Biochemist: The target is a type II toxin-antitoxin system PemK/MazF family toxin from an unclassified Lactobacillus: MTTNFNVNDIVDAYVTYFEGEGGKRRPVLVVGRDNDTVDVLKITSKYEGKSKSVKAHRYPLKDWQIEGLSKSSYVDIMAIQKLYIPEQRYMIKRGTITDDDLEGLAKFITKYA

The starting nanobody, numbered sequentially along its chain, is: QVQLQESGGGLVQAGGSLRLSCAASGSTGILYVMGWYRQAPGKQRELVAHSILDIGTEYADSVKGRFTISRDNAKNTVYLQMNSLKPEDTAVYYCNASPKDWEGKFVEYWGQGTQVTVSS

Predicted starting complex, target first:
Amino acid sequence: MTTNFNVNDIVDAYVTYFEGEGGKRRPVLVVGRDNDTVDVLKITSKYEGKSKSVKAHRYPLKDWQIEGLSKSSYVDIMAIQKLYIPEQRYMIKRGTITDDDLEGLAKFITKYA
Amino acid sequence: QVQLQESGGGLVQAGGSLRLSCAASGSTGILYVMGWYRQAPGKQRELVAHSILDIGTEYADSVKGRFTISRDNAKNTVYLQMNSLKPEDTAVYYCNASPKDWEGKFVEYWGQGTQVTVSS
Repeated sequence: MTTNFNVNDIVDAYVTYFEGEGGKRRPVLVVGRDNDTVDVLKITSKYEGKSKSVKAHRYPLKDWQIEGLSKSSYVDIMAIQKLYIPEQRYMIKRGTITDDDLEGLAKFITKYA
Repeated sequence: QVQLQESGGGLVQAGGSLRLSCAASGSTGILYVMGWYRQAPGKQRELVAHSILDIGTEYADSVKGRFTISRDNAKNTVYLQMNSLKPEDTAVYYCNASPKDWEGKFVEYWGQGTQVTVSS
């Protein structure tokens, strides 16, 4: 199976909810690849009103506009999921994370992990 | 439970090269950070290199430009290519990994180490 999506791509994909059943389509950052699977981190626009613990693992994207996002967005470094590409009906690329945000995100993960 | 197994250490002449491997097995999940530390006799253990998912790497200043970390997600294996080796690189090299446990917290695992000896 050929792959249309690479590490550092920001894509719309179906992501299951952490709690309960179901999921929704949302932007995710591809952070790993293995054959027909990708590892993704959830991207969210929610930050205000969240606990200190939740805010501590949401990295603020600096260049979200040119990265293909419609509003200020955060990468949730704790919300990782493995996706099986053939089961995705509509994985659509929005953009690619910039080098500046990639460097910042990697350092953010290293400090937290 | 995660087990880390290093390989590829040995004796090499200064200026030479070695490639270390570290395979992770067990209930690994997604390994956010994998990497290498080293400890020479009488010294504290120091970071050599980290691989942060597939998106980033971090290197100690003393090894930048000479060492390259990479990972193979299919094999849950991280590699350290060591070029232009110097006698001061002599140490036991330890593999390190930080998966999440069942509660979503990071847990640190270490290998048993592999000896690298660089003769002048």

Structural biologist: Every structure and binding outcome here is a computed prediction rather than a measurement.

Biochemist: The first design combines V33->W in CDR1, E58->A in CDR2 and F106->V in CDR3. V33 grazes target I109 and A113, E58 grazes target T110, and F106 rests on target M78, Y112 and A113. Where does it stand against the start?

Structural biologist: Far behind in predicted binding, with no reliable placement on the target. No single mutation can be blamed.

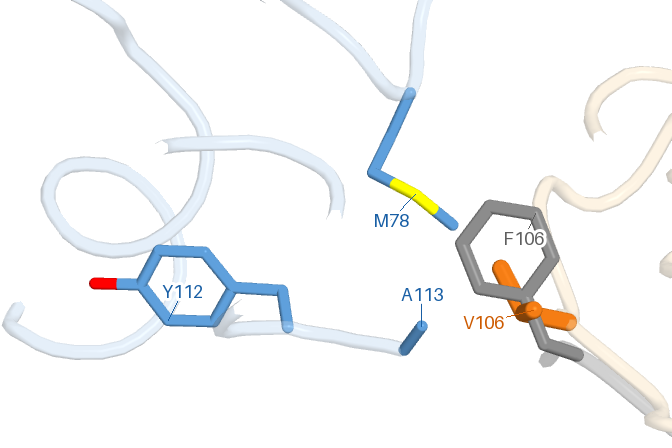
F106->V with target M78, Y112 and A113, showing the old side chain in gray, the new in orange and target residues in blue. These views use one predicted model apiece and draw its polar contacts as dashes; the text counts only contacts that most of the models share.

Biochemist: L53 in CDR2 leans on target V31. Is L53->S tolerated?

Structural biologist: No, predicted affinity falls sharply, and no convincing complex forms. Small, polar serine probably cannot cover that hydrophobic spot.

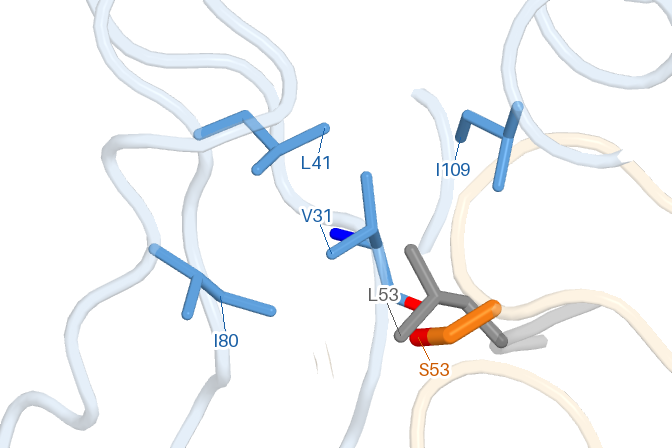
L53->S laid onto the earlier pose, with target V31, L41, I80 and I109.

Biochemist: I55 in CDR2 nestles among target V31, L102 and L105. Is I55->V a gain, a loss or neutral?

Structural biologist: A predicted loss. Valine keeps target V31 and L102 but misses L105, suggesting that isoleucine's extra carbon helps fill the pocket.

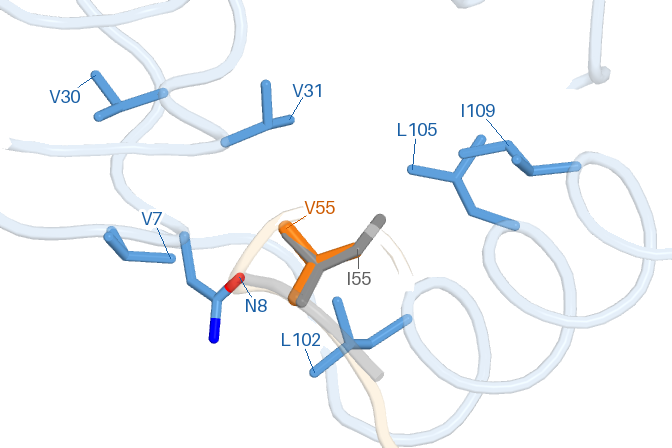
I55->V with target residues including V31, L102 and L105.

Biochemist: D54 in CDR2 lies against target V7 and G32 and hydrogen-bonds to the target backbone at V31 and R33. Verdict on D54->Y?

Structural biologist: Strongly detrimental in the prediction, with no dependable pose. The ring may be too bulky to sit along that strand.

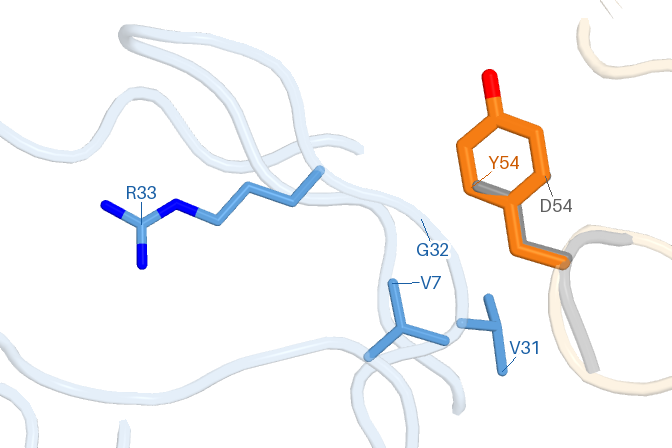
D54->Y with target V7, V31, G32 and R33.

Biochemist: Take I52->Y and G56->S in CDR2, plus F106->M. I52 contacts target A106 and I109, G56 brushes target A106, and F106 covers target M78, Y112 and A113. Is recognition compromised?

Structural biologist: Yes, predicted recognition suffers badly. The placement is uncertain, so contacts cannot say which mutation is responsible.

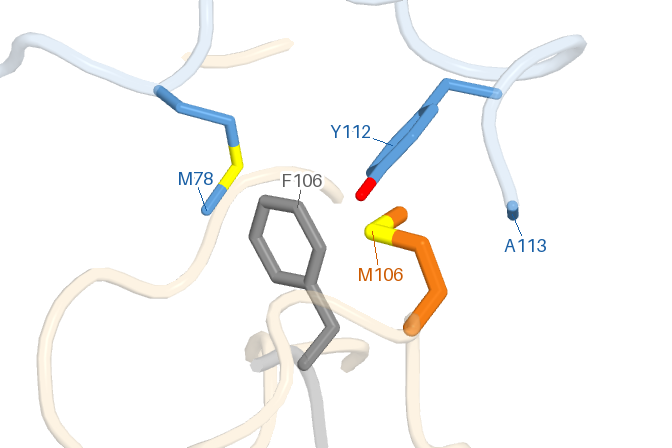
F106->M with target M78, Y112 and A113.

Biochemist: Where does I55->W stand, in the pocket of target V31, L102 and L105?

Structural biologist: Far behind the start in modelled binding, without a credible pose. Tryptophan probably overfills a space that valine underfills.

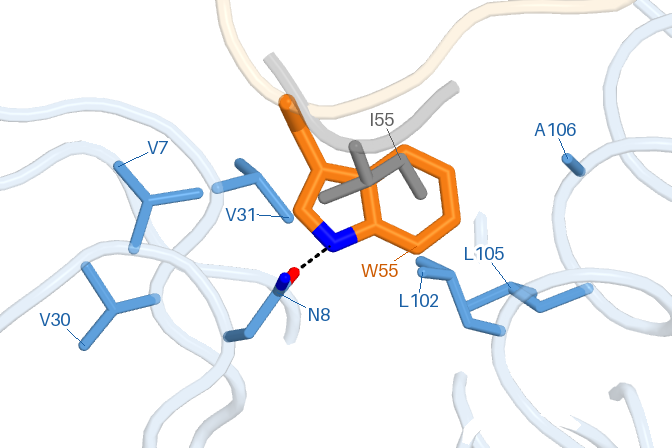
I55->W with target residues including V31, L102, L105 and A106.

Biochemist: P99 in CDR3 makes no lasting target contact. Is P99->Q tolerated?

Structural biologist: Yes, and predicted affinity even improves, making this the best design so far. Glutamine makes no lasting contact either, so contacts don't explain it; removing proline may free the loop's backbone. Q99 carries forward.

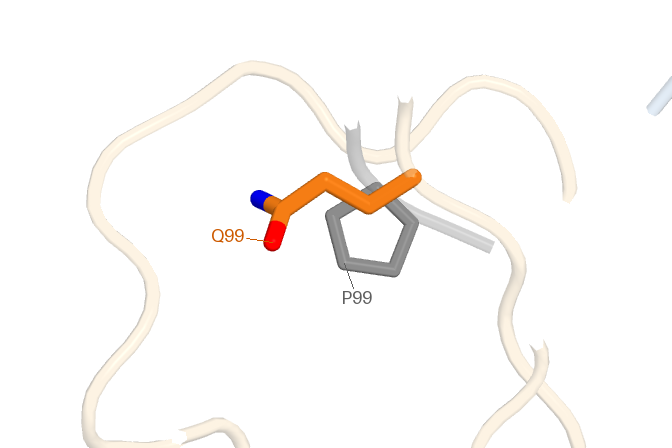
P99->Q, with no target residue close enough to draw.

Biochemist: Binder I52 now rests on target I109. Is I52->V a gain, a loss or neutral?

Structural biologist: About neutral for predicted binding, so isoleucine stays. Valine contacts target A106 and I109, suggesting that a smaller branched side chain suffices against this helix.

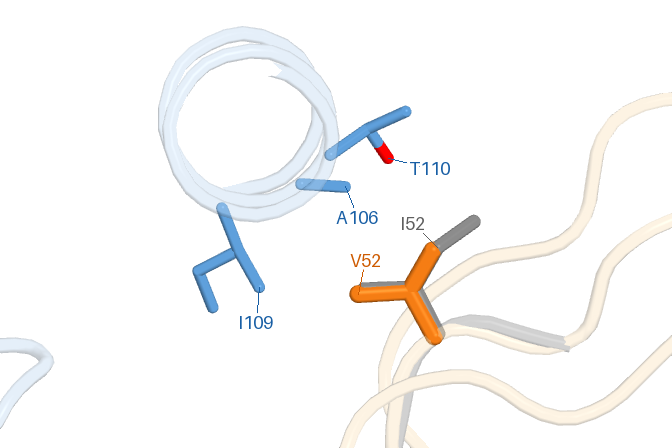
I52->V with target A106, I109 and T110.

Biochemist: I30 in CDR1 touches target D39 and I80. Nearby Y32 touches target I80 and hydrogen-bonds to target I77's backbone, while D54 holds the target's V31 to R33 strand. Verdict on I30->Q, Y32->N and D54->N together?

Structural biologist: Predicted to be severely detrimental, with no settled binding position. Losing hydrophobic cover over target I80 could contribute, but the effects cannot be separated.

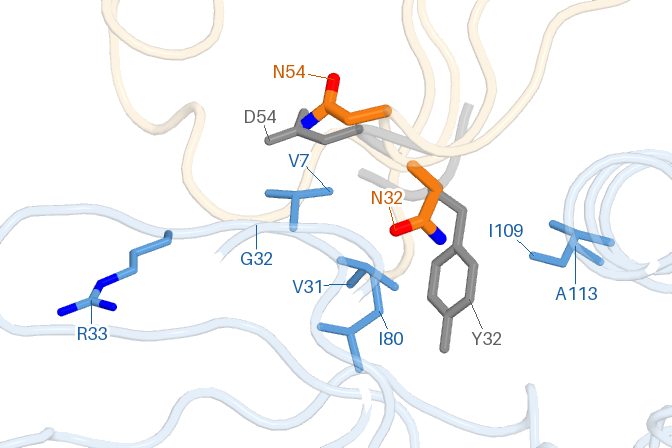
D54->N and Y32->N with target residues including V31, R33 and I80.

Biochemist: Binder Y32 engages target I77 and I80, L53 meets target V31, and F106 meets target M78, Y112 and A113. Does combining Y32->L, L53->W and F106->Y compromise recognition?

Structural biologist: Yes, modelled recognition weakens, and the nanobody shifts. L32 has no stable contact, while W53 touches target V31 and I80 and hydrogen-bonds to target D39. Y106 moves onto target T110 and K111, bonding to the target backbone at F108 and T110. Binder L31 and V33 gain contacts, but I30 loses its packing and D54 its bond to target R33. The new contacts apparently don't make up for the old.

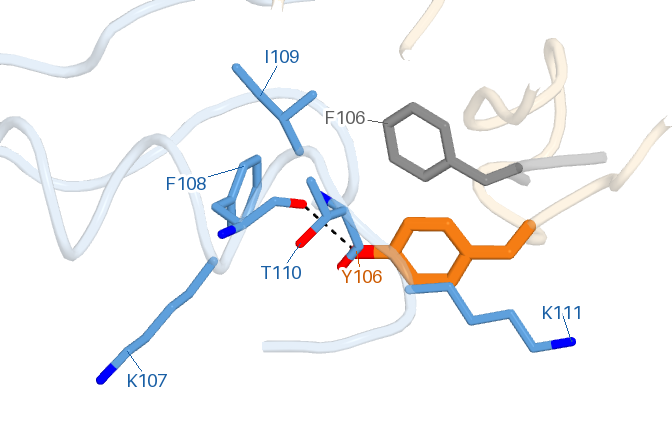
F106->Y with target K107 through K111, the old binder laid onto the new pose.

Biochemist: Where does Y32->I alone stand, replacing the tyrosine against target I77 and I80?

Structural biologist: Behind the best design so far in predicted binding. Isoleucine only skims target I80 and I109, though binder L53 picks up I80. Tyrosine's reach and its hydrogen bond to target I77 probably both matter.

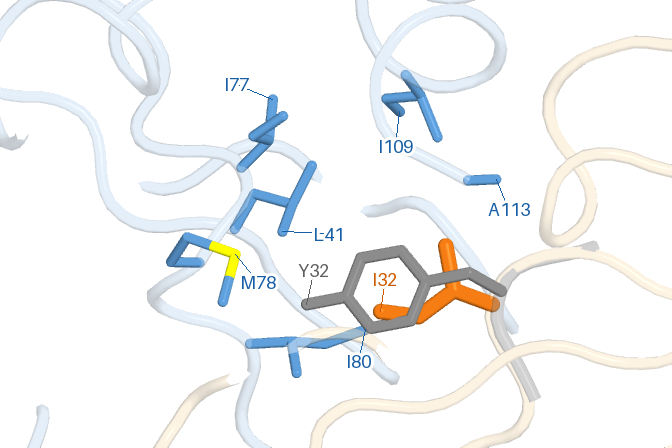
Y32->I with target residues including I77, I80 and I109.

Biochemist: Is I52->Y tolerated by itself, where isoleucine meets target I109?

Structural biologist: No, computed affinity drops steeply. Tyrosine contacts target A106, I109 and T110, but binder D54, S98 and F106 lose their contacts with target R33, A113 and Y112, respectively. Since valine is tolerated, the ring's bulk may be prying the interface apart.

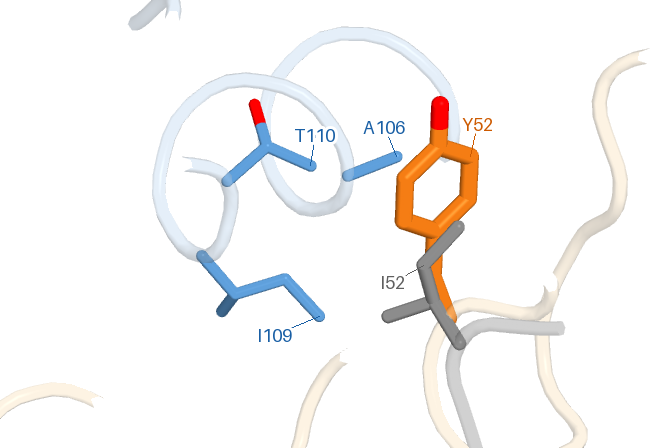
I52->Y with target A106, I109 and T110.

Biochemist: S98 in CDR3 sits against target A113. Is S98->M a gain, a loss or neutral?

Structural biologist: A predicted loss. Methionine still touches target A113, and binder Y32 gains packing on target I77, so the contacts offer no clear explanation.

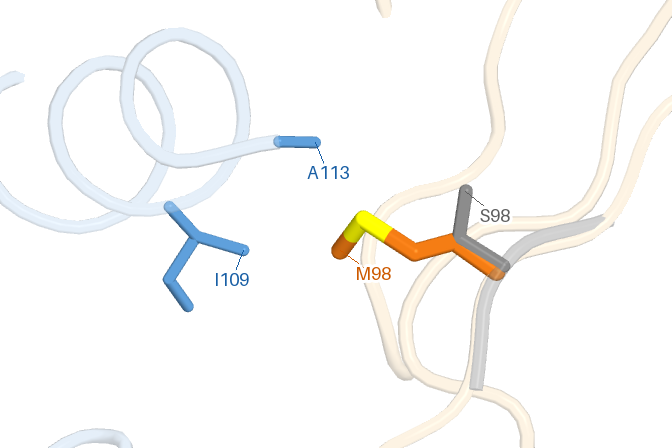
S98->M with target I109 and A113.

Biochemist: Verdict on F106->W, where phenylalanine covers target M78, Y112 and A113?

Structural biologist: Detrimental to expected binding. Tryptophan keeps those partners and binder I52 gains target T110, but binder S98 loses target A113. The larger ring may displace its neighbours.

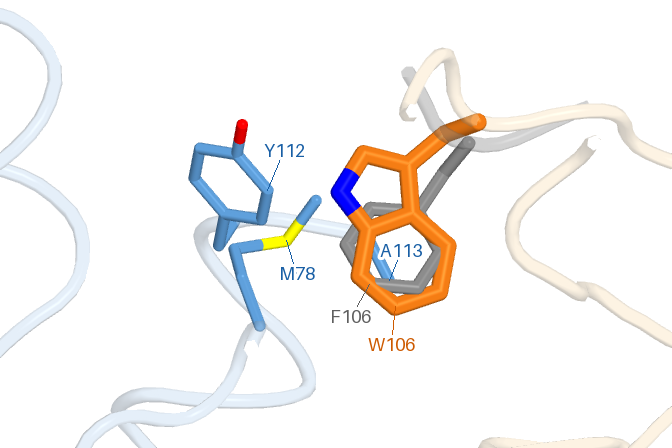
F106->W with target M78, Y112 and A113.

Biochemist: Consider V33->I with K100->R and E108->K in CDR3. V33 grazes target A113, K100 lies on target M78 and bonds to its backbone, and E108 has no persistent contact. Is recognition compromised?

Structural biologist: No, predicted recognition improves, and all three carry forward. I33 settles against target A113, R100 preserves lysine's contacts, and K108 hydrogen-bonds to target A113's backbone. Framework N73 also bonds to target R33's backbone. A113 ends the target sequence, so lysine may suit its terminal carboxylate better than glutamate does, but no mutation can take sole credit.

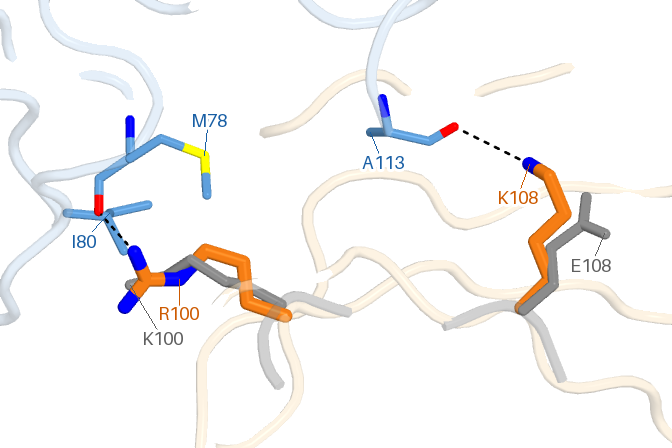
K100->R and E108->K with target M78, I80 and A113.

Biochemist: In this background, binder S98 still touches target A113. Where does S98->M stand now?

Structural biologist: Ahead in predicted binding, so it joins the best design so far. M98 now reaches target Y112. Binder I33, F106 and K108 gain packing on target I109, I77 and A113, respectively, although F106 leaves A113 and binder N73 loses its bond. The three preceding mutations apparently change how methionine fits.

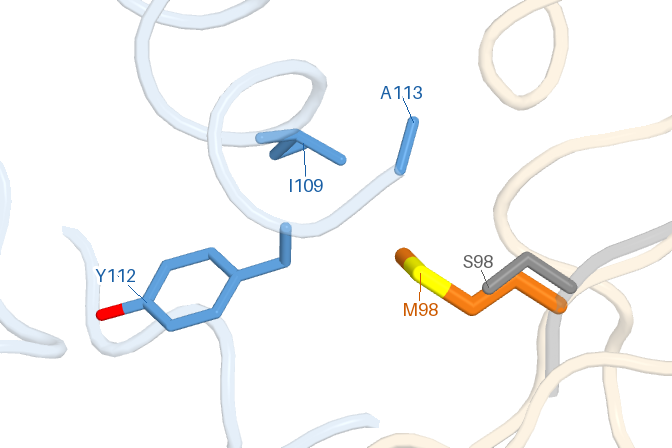
S98->M with target I109, Y112 and A113.

Biochemist: Binder D54 still touches target V7 and G32 and bonds to target V31 and R33. Is D54->L tolerated?

Structural biologist: No, predicted affinity falls. Leucine keeps the packing and the backbone-to-backbone bond with target V31, but its side chain cannot hydrogen-bond to target R33. That loss probably outweighs a new bond between binder N73 and target D39.

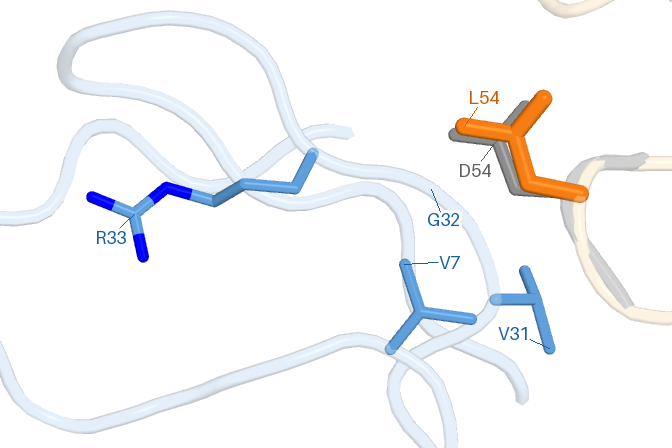
D54->L with target V7, V31, G32 and R33.

Biochemist: Binder E58 only brushes target T110. Is E58->K a gain, a loss or neutral?

Structural biologist: Roughly neutral in the prediction, so glutamate stays. Lysine finds no steady partner, suggesting that charge matters little at this edge.

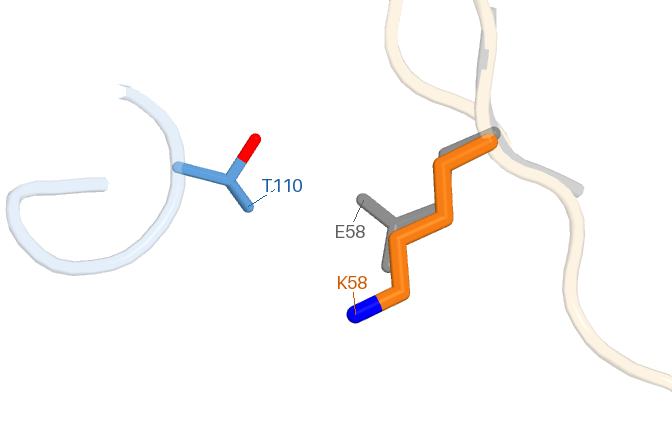
E58->K with target T110.

Biochemist: Which design is best overall?

Structural biologist: The one carrying V33->I, S98->M, P99->Q, K100->R and E108->K, which has a confidently modelled interface and is predicted to bind far better than the start: QVQLQESGGGLVQAGGSLRLSCAASGSTGILYIMGWYRQAPGKQRELVAHSILDIGTEYADSVKGRFTISRDNAKNTVYLQMNSLKPEDTAVYYCNAMQRDWEGKFVKYWGQGTQVTVSS

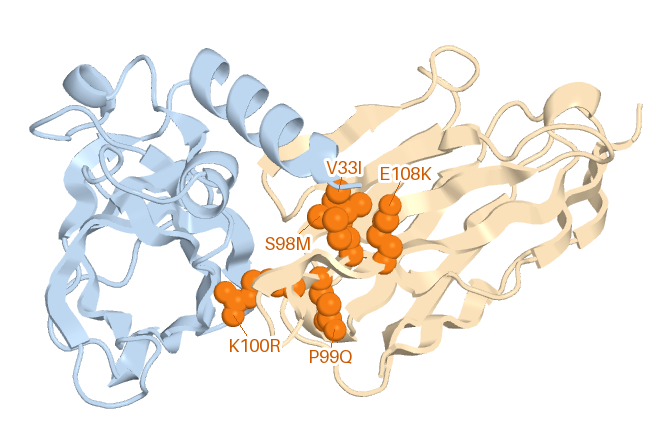
The final complex, with the target pale blue, the binder pale orange and side chains that differ from the start as orange spheres.

Biochemist: What does this target want from a binder?

Structural biologist: The predictions favor closely fitted hydrophobic side chains in CDR2: isoleucine or valine at 52 against target I109, leucine at 53 on target V31, and isoleucine at 55 reaching target L102 and L105. They also favor hydrogen bonds to the target's backbone, from binder D54 to V31 and R33, Y32 to I77, and arginine or lysine at 100 to M78. Binder I30 covers target I80, though it is never changed alone.

Around the target's last helix, they favor binder F106 and the combination of I33, R100 and K108, with M98 helping only once that combination is present. Just off the interface, glutamine is preferred to proline at 99.

They argue against bulky aromatics at binder positions 52, 54 and 55, tryptophan at 106, serine at 53, valine at 55, and trading the hydrogen-bonding side chains of Y32 or D54 for purely hydrophobic ones.